User: The target is the tail assembly chaperone from Andromedavirus.

Its sequence: MDYLIKKSTQEITVMGRKIQVKNLSHGEKGSAMSIAMKIDPMSRTSSIDAMLLVTAQTAASIVDWDLVGEDGKKLPISVETLNNVLSPQFVEELIEVVQEKTQSGITESEKKA

The starting antibody Fv, with heavy (HC) and light (LC) chains each numbered sequentially: VH: QVQLVQSGAEVKKPGASVKVSCKASGYIDDLDFINWMRQAPGQGLEWMGWIYNDNSDTTYADKFQGRVTFTLDTSISTAYMELSRLRSDDTAVYYCARQAFIQGLGLVVDIWGQGTLVTVSS VL: DVVMTQSPLSLPVTLGQPASISCRSSQSVSLRPKLSFLHWYLQKPGQSPQLLIYEASNRASGVPDRFSGSGSGTDFTLKISRVEAEDVGVYYCMQIFQSPPTFGQGTKLEIK

Modelled complex:
């Protein structure tokens, strides 16, 4: 146990559902940026899709949830679930709460080092 | 605190090129971008493009495509902007600025260099 | 491109009085009401721009609490509750929600 990286998780509630969340590692932040970075093949110009960036960060911050689909099976924690399966209202609130709860902690300390 | 220190003022003739340096004195995250902006005398701010520190991917504003090049030398924490085929209307103060990636707060241009005056006159 | 329009462009203010600056975007620059990719900068005379307010309403480190920002969607406001001499300069709003990033024209605040 002492030889493992300790991870801090916390529970949030969104529309009555309990969801386990964590702060992102540096590598997870980089992965979210990679998902959100788009290159226009015609102009060879890159851009950042802000909605996709925030969605990817949110998905990566979620450790566990009890959300199920119409078949009763647990929904995978993914950008696809957030974009294509969950209601826009639920996702909007989820993003807001995750951002509020994950803005501080170890990641803030790493930036100061 | 991170500071961006730019190279000194330059006077150029039309048709020449200029290369402005921007050195970071402190930690710069590979997830950050270096943006370049300019400001003609008495005018507002104009975005020229950015370079992604992680992989040196560049984006240039359409107006400058084909005339501007951004580069990084990560060994000395320095970004460069080179503008070619200068015209008198390129006379401006040129700024580099850090765009920080902050989880949950989006993307913020938070630290600016002191600016480099480039004067193009015949 | 998203056009950012500031009002007023010139703002003479008496010391100690409030000031208000408007920034309107041609398209929404908000992902959600509480997440707007809209930032405010002050460029003091002879200096480079410095960040004042990020994401519409958050004060940057070291910015006095007399500065506040509000708004979402397409309409944003920067307020100074009590103007001081050190507040002189040009204020810019900037959006970074859609590529390319764009700035407002600037609002020159002067003491009259």
């Amino acid at each position: 146990m002492d030889y493992l990286i300790k991870k801090s998780t916390q529970e949030i509630t969104v529309m009555g559902r309990k969801i386990q969340v964590k702060n992102l590692s540096h590598g997870e932040k980089g992965s979210a940026m990679s998902i959100a970075m788009k290159i226009d093949p015609m102009s060879r110009t890159s851009s950042i899709d802000a909605m996709l960036l925030v969605t990817a960060q949110t998905a990566a911050s979620i450790v566990d949830w009890d959300l199920v689909g119409e078949d009763g099976k647990k929904l995978p924690i993914s950008v696809e679930t957030l974009n294509n399966v969950l209601s826009p209202q639920f996702v909007e609130e989820l993003i807001e709460v995750v951002q509020e709860k994950t803005q501080s902690g170890i990641t803030e300390s790493e930036k100061k080092a | 605190q991170v500071q961006l220190v730019q190279s000194g003022a330059e006077v150029k003739k039309p048709g020449a090129s200029v290369k402005v340096s921007c050195k970071a004195s402190g930690y710069i995250d590979d997830l950050d971008f270096i943006n370049w902006m300019r400001q003609a005398p008495g005018q507002g701010l104009e975005w020229m493009g950015w370079i992604y520190n992680d992989n040196s991917d560049t984006t240039y504003a359409d107006k400058f495509q084909g005339r501007v090049t951004f580069t990084l030398d990560t060994s000395i924490s320095t970004a460069y902007m080179e503008l070619s085929r200068l015209r008198s209307d390129d006379t401006a103060v040129y700024y580099c600025a850090r765009q920080a990636f902050i989880q949950g707060l989006g993307l913020v241009v938070d630290i600016w260099g002191q600016g480099t005056l480039v004067t193009v006159s015949s | 491109d998203v056009v950012m329009t500031q009002s007023p462009l010139s703002l003479p203010v008496t010391l100690g009085q409030p000031a208000s600056i408007s920034c309107r975007s041609s398209q929404s620059v908000s992902l959600r009401p509480k997440l707007s990719f809209l930032h405010w900068y002050l460029q003091k005379p002879g200096q480079s721009p410095q960040l004042l307010i990020y994401e519409a309403s958050n004060r940057a480190s070291g910015v006095p609490d007399r500065f506040s920002g509000s708004g979402s969607g397409t309409d944003f406001t920067l307020k100074i509750s009590r103007v001081e001499a050190e507040d002189v300069g040009v204020y810019y709003c900037m959006q970074i929600f859609q590529s390319p990033p764009t700035f407002g024209q600037g609002t020159k605040l002067e003491i009259k």

Model: All structures here, and all verdicts on whether an edit strengthens, weakens or maintains binding, are computed rather than measured.

User: What does HC Tyr52Leu do?

Model: It is predicted to be harmful. In CDR-H2, the tyrosine rests against target Met33 and Met37. The leucine variant cannot be placed reliably on the target, so its contacts are unknown, though a broad aromatic ring plausibly suits these flexible methionines better. The starting design remains the current lead.

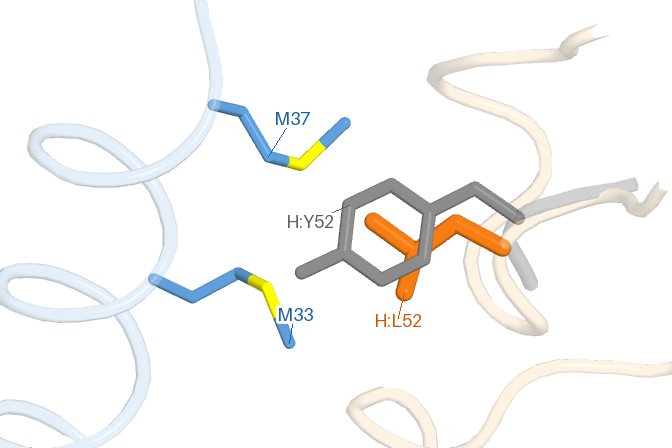
HC Tyr52Leu beside target Met33 and Met37, with the old side chain gray, the new one orange and target residues blue. Each close-up shows one of several predicted models, with close polar atoms joined by dashes; only those that persist from model to model count as bonds in the text.

User: And HC Gln99Leu?

Model: Predicted affinity is about the same. This CDR-H3 glutamine only grazes target Ile48, and leucine finds no lasting partner, so its hydrophobic surface apparently goes unused. HC Thr59 also loses contact with target Thr45, at no evident cost. The edit is not kept.

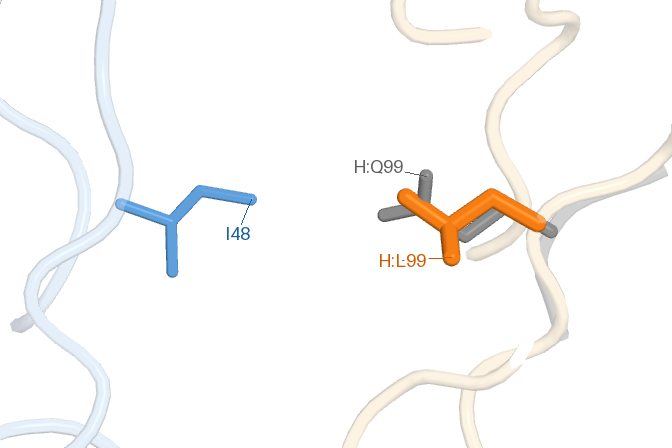
HC Gln99Leu with target Ile48.

User: How does HC Gln103Ala fare?

Model: The edit is predicted to be harmless. The glutamine, in CDR-H3, lies against target Leu24 and hydrogen-bonds to target Ser61 and Thr102. Alanine gives these up but forms a backbone-to-backbone hydrogen bond with target Ser104, which may compensate. The current lead keeps glutamine.

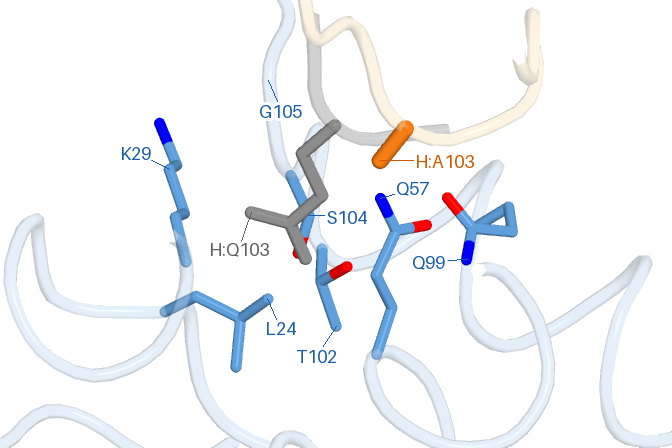
HC Gln103Ala among target residues including Leu24, Thr102 and Ser104.

User: What about LC Arg32Thr?

Model: Predicted affinity is much higher, and this variant becomes the current lead. In CDR-L1, arginine lies along target Glu92, Ile95 and Glu96 and hydrogen-bonds to target Gln99. Threonine still touches both glutamates and hydrogen-bonds to Glu96. Nearby, LC Leu31 now reaches target Ile95, and LC Lys34 trades its salt bridge with target Glu96 for a backbone hydrogen bond.

Although arginine looks a natural partner for an acidic helix, a short polar side chain may let the whole loop settle against it more snugly.

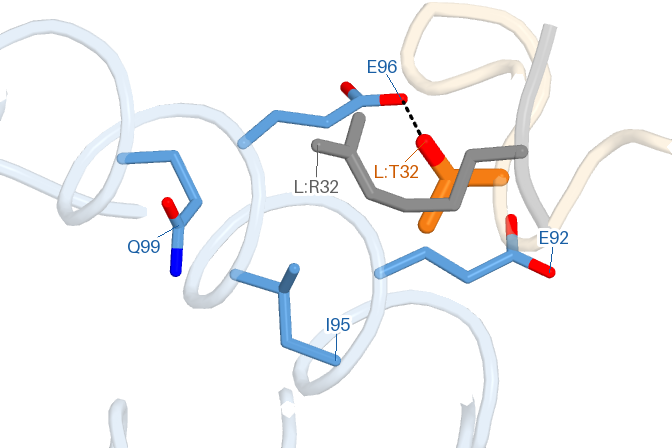
LC Arg32Thr with target Glu92, Ile95, Glu96 and Gln99.

User: What happens with LC Leu31Val?

Model: This is predicted to be helpful, and valine joins the current lead. Both side chains meet the same hydrophobic patch of target Met51, Val54 and Ile95, while HC Gly104 loses a backbone hydrogen bond to target Gln57. These contacts do not explain the gain. Perhaps the shorter, less flexible valine fits with less strain.

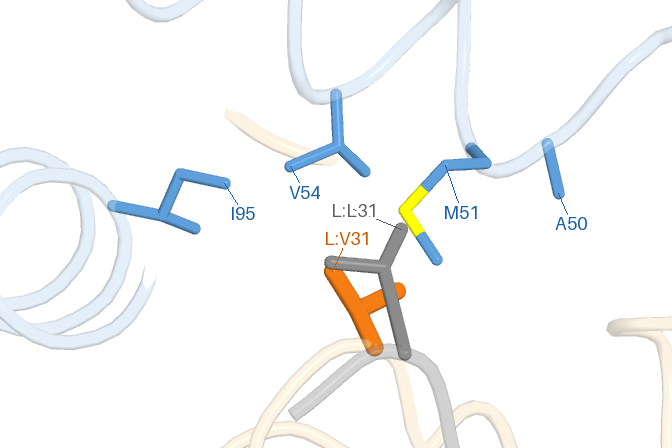
LC Leu31Val with target Ala50, Met51, Val54 and Ile95.

User: And HC Leu105Ala?

Model: Predicted affinity holds level, so leucine stays. This CDR-H3 residue hydrogen-bonds to target Gln57 through its backbone, whereas alanine merely brushes target Gln103. In this pose, the leucine side chain seems to contribute little.

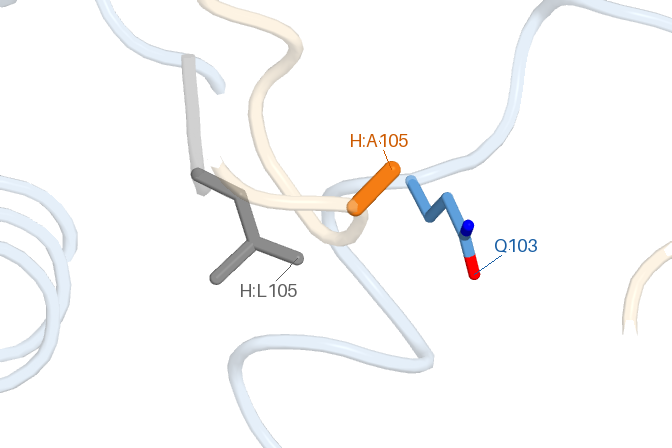
HC Leu105Ala near target Gln103, with the old binder laid onto the new pose.

User: What comes of HC Thr58Ser?

Model: It is predicted to be harmless but brings no gain, and is set aside. The CDR-H2 threonine has only glancing contact with target Ser46, as serine does with target Thr45 and Ser46. The missing methyl group probably has little to do there.

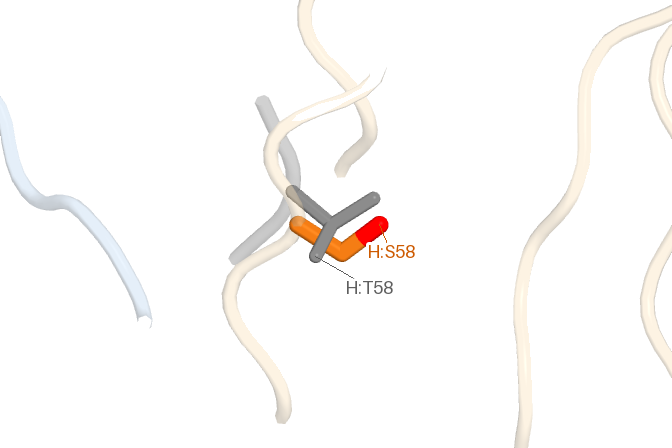
HC Thr58Ser, with no target residue close enough to be drawn.

User: How about HC Asp30Gln/Thr58Leu?

Model: Predicted affinity is lower, and neither edit is carried forward. In CDR-H1, aspartate hydrogen-bonds to target His26. Glutamine holds no stable contact, and neighboring HC Leu31 loses touch with target His26 and Lys29. At HC position 58, a faint contact with target Ser46 becomes backbone hydrogen bonding. The loosened CDR-H1 is a plausible cause, but neither edit is tested alone.

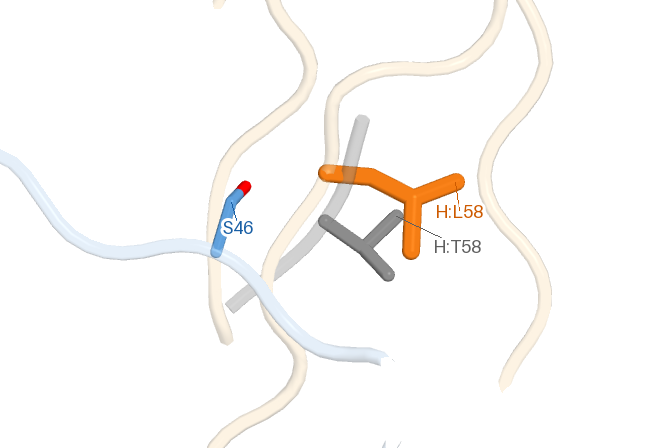
HC Thr58Leu with target Ser46.

User: And HC Ile102Thr/Leu105His?

Model: Together they are predicted to be helpful, and both enter the current lead. Neither isoleucine nor threonine at HC position 102 engages the target consistently. Histidine retains leucine's backbone hydrogen bond to target Gln57 and also nestles against target Val54, Gln57 and Gln99. Elsewhere in CDR-H3, HC Phe101 exchanges target Met33 for His26, and HC Leu107 gains target Ala50. The loop appears to resettle, though this variant alone cannot show which edit is responsible.

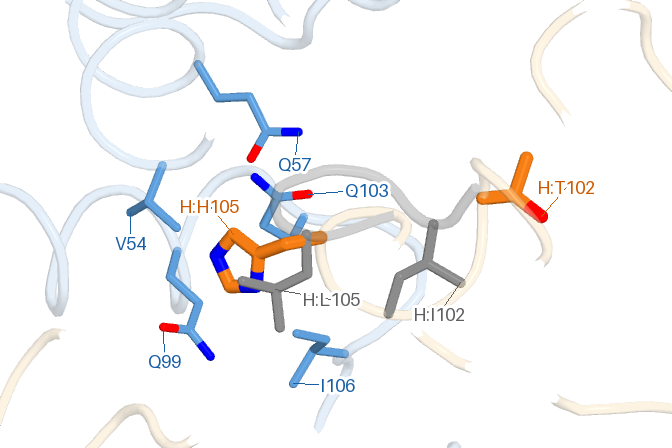
HC Ile102Thr/Leu105His among target residues including Val54, Gln57 and Gln99.

User: What does LC Leu35Phe/Phe97Ala do?

Model: The pair is predicted to be harmful and is dropped. In CDR-L1, leucine covers target Val54, while the bulkier phenylalanine lies against target Ile95, Glu96 and Gln99 instead. In CDR-L3, alanine hardly reaches target Ala50, where the original ring sits. HC His105 gains a hydrogen bond to target Gln99, and HC Thr58 loses a backbone one to target Ser46. Poorer coverage of the hydrophobic Ala50 and Val54 may explain the result, with either edit or both to blame.

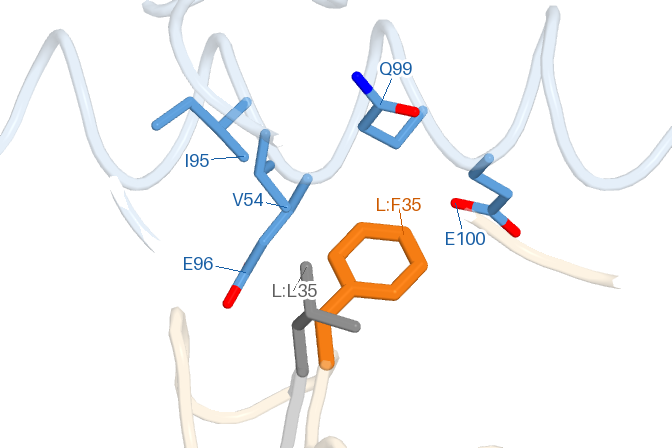
LC Leu35Phe with target Val54, Ile95, Glu96, Gln99 and Glu100.

User: What about LC Arg59Glu?

Model: Predicted affinity is essentially unchanged. Neither side chain at this CDR-L2 position makes persistent contact with the target, which probably explains why reversing the charge is tolerated. HC Thr58 loses its backbone hydrogen bond to target Ser46 without apparent penalty. The current lead stands.

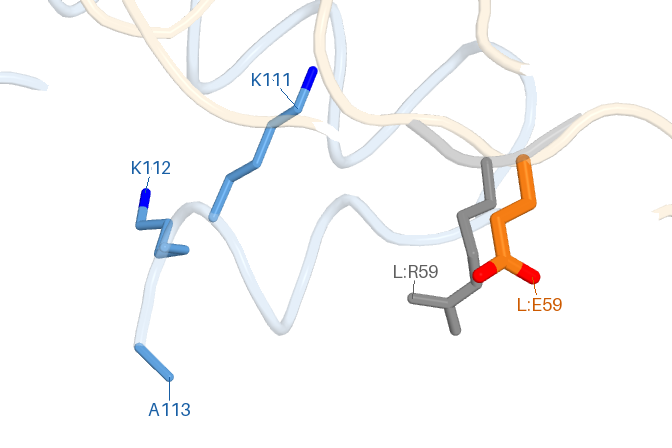
LC Arg59Glu near target Lys111, Lys112 and Ala113.

User: And LC Arg59Asp?

Model: This too is predicted to be harmless. Unlike arginine, aspartate just reaches target Lys111, and LC Asp65 picks up contact with target Lys112. Opposite charges attract, but at the fringe of an interface water may screen much of the benefit. Arginine stays.

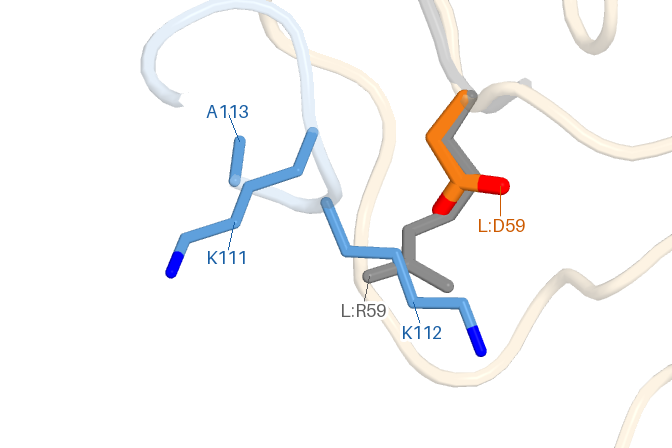
LC Arg59Asp near target Lys111, Lys112 and Ala113.

User: How does HC His105Leu fare?

Model: Predicted affinity is higher, making this variant the current lead. The pose shifts, and leucine keeps histidine's contacts with target Val54, Gln57 and Gln99 while adding target Val98 and a backbone hydrogen bond to Gln99. HC Phe101 leaves target His26 for Met33, Leu53 and Gln57, and HC Leu107 loses target Ala50.

A nonpolar side chain plausibly suits the two valines, yet leucine does no better than alanine when HC position 102 is isoleucine. This variant differs from that earlier lead only by HC Ile102Thr, which suggests that threonine helps indirectly, perhaps by letting the loop bring leucine into use.

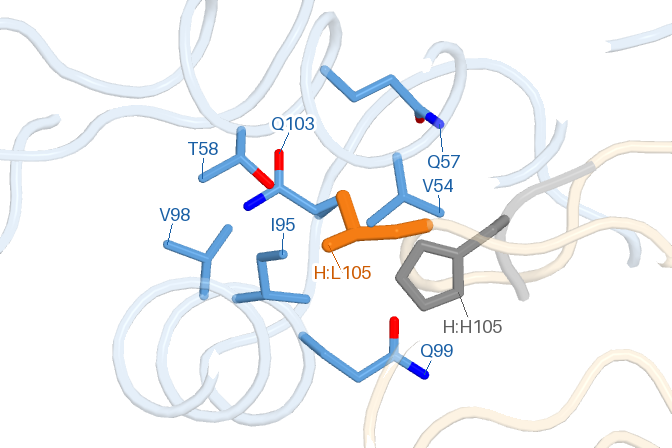
HC His105Leu among target residues including Val54, Gln57, Val98 and Gln99.

User: What happens with HC Thr102Asp?

Model: It is predicted to be harmful, so threonine is retained. Threonine skims target Lys29 and Thr107, and aspartate skims only Lys29, forming no salt bridge. The pose moves: HC Phe101 gives up target Met33, Leu53 and Gln57 for His26, while HC Asp29 gains target His26 and HC Trp50 gains target Met37. The cost may lie in displacing the phenylalanine, consistent with HC position 102 influencing how the loop sits.

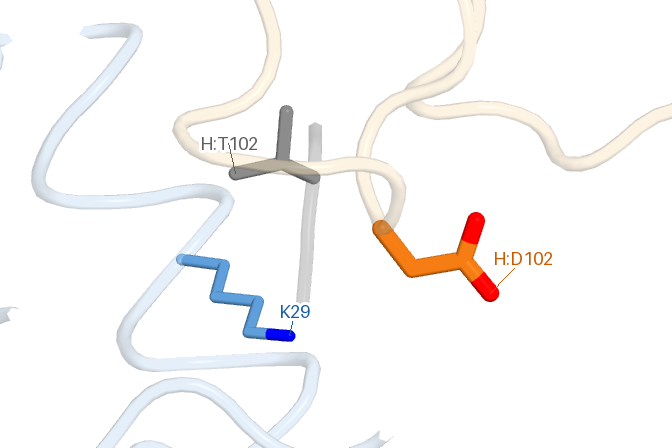
HC Thr102Asp near target Lys29, with the old binder laid onto the new pose.

User: And LC Lys34Arg?

Model: Predicted affinity stays about the same, and the current lead keeps lysine. Either CDR-L1 residue leans on target Glu96, hydrogen-bonds to it through the backbone and forms a salt bridge with target Glu100. Both long, positive side chains seem able to do this job.

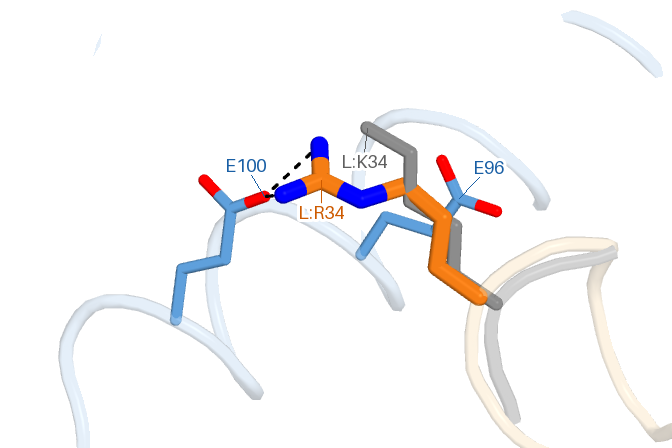
LC Lys34Arg with target Glu96 and Glu100.

User: Which design is best overall?

Model: It is the current lead, carrying HC Ile102Thr and LC Leu31Val/Arg32Thr, with HC position 105 back at leucine. Its predicted affinity is much higher than the starting design's, and its interface is modelled with confidence.

Its sequence: VH: QVQLVQSGAEVKKPGASVKVSCKASGYIDDLDFINWMRQAPGQGLEWMGWIYNDNSDTTYADKFQGRVTFTLDTSISTAYMELSRLRSDDTAVYYCARQAFTQGLGLVVDIWGQGTLVTVSS VL: DVVMTQSPLSLPVTLGQPASISCRSSQSVSVTPKLSFLHWYLQKPGQSPQLLIYEASNRASGVPDRFSGSGSGTDFTLKISRVEAEDVGVYYCMQIFQSPPTFGQGTKLEIK

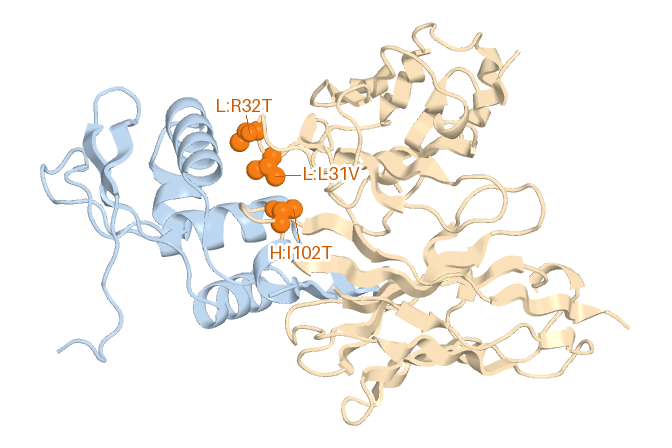
The whole final complex, with the target pale blue, the binder pale orange and side chains that differ from the start as orange spheres.

User: What does this target want from a binder?

Model: The predictions favor hydrophobic coverage with polar contacts around it. Aromatic HC Phe33, Trp50, Tyr52 and Phe101, together with HC Leu107, cover target Met33, Met37, Ile48 and Leu53. LC Val31, Leu35, Phe37 and Phe97 cover target Ala50, Met51 and Val54, while HC Leu105 bridges target Val54 and Val98.

In CDR-L1, they favor compact valine at LC position 31, threonine at LC position 32 to hydrogen-bond with target Glu96, and either lysine or arginine at LC position 34 facing target Glu100. Threonine is also preferred at HC position 102, despite little direct contact.

They argue against leucine at HC position 52, aspartate at HC position 102, and the pairs HC Asp30Gln/Thr58Leu and LC Leu35Phe/Phe97Ala. Little predicted affinity stands to be gained from acidic residues at the peripheral LC position 59.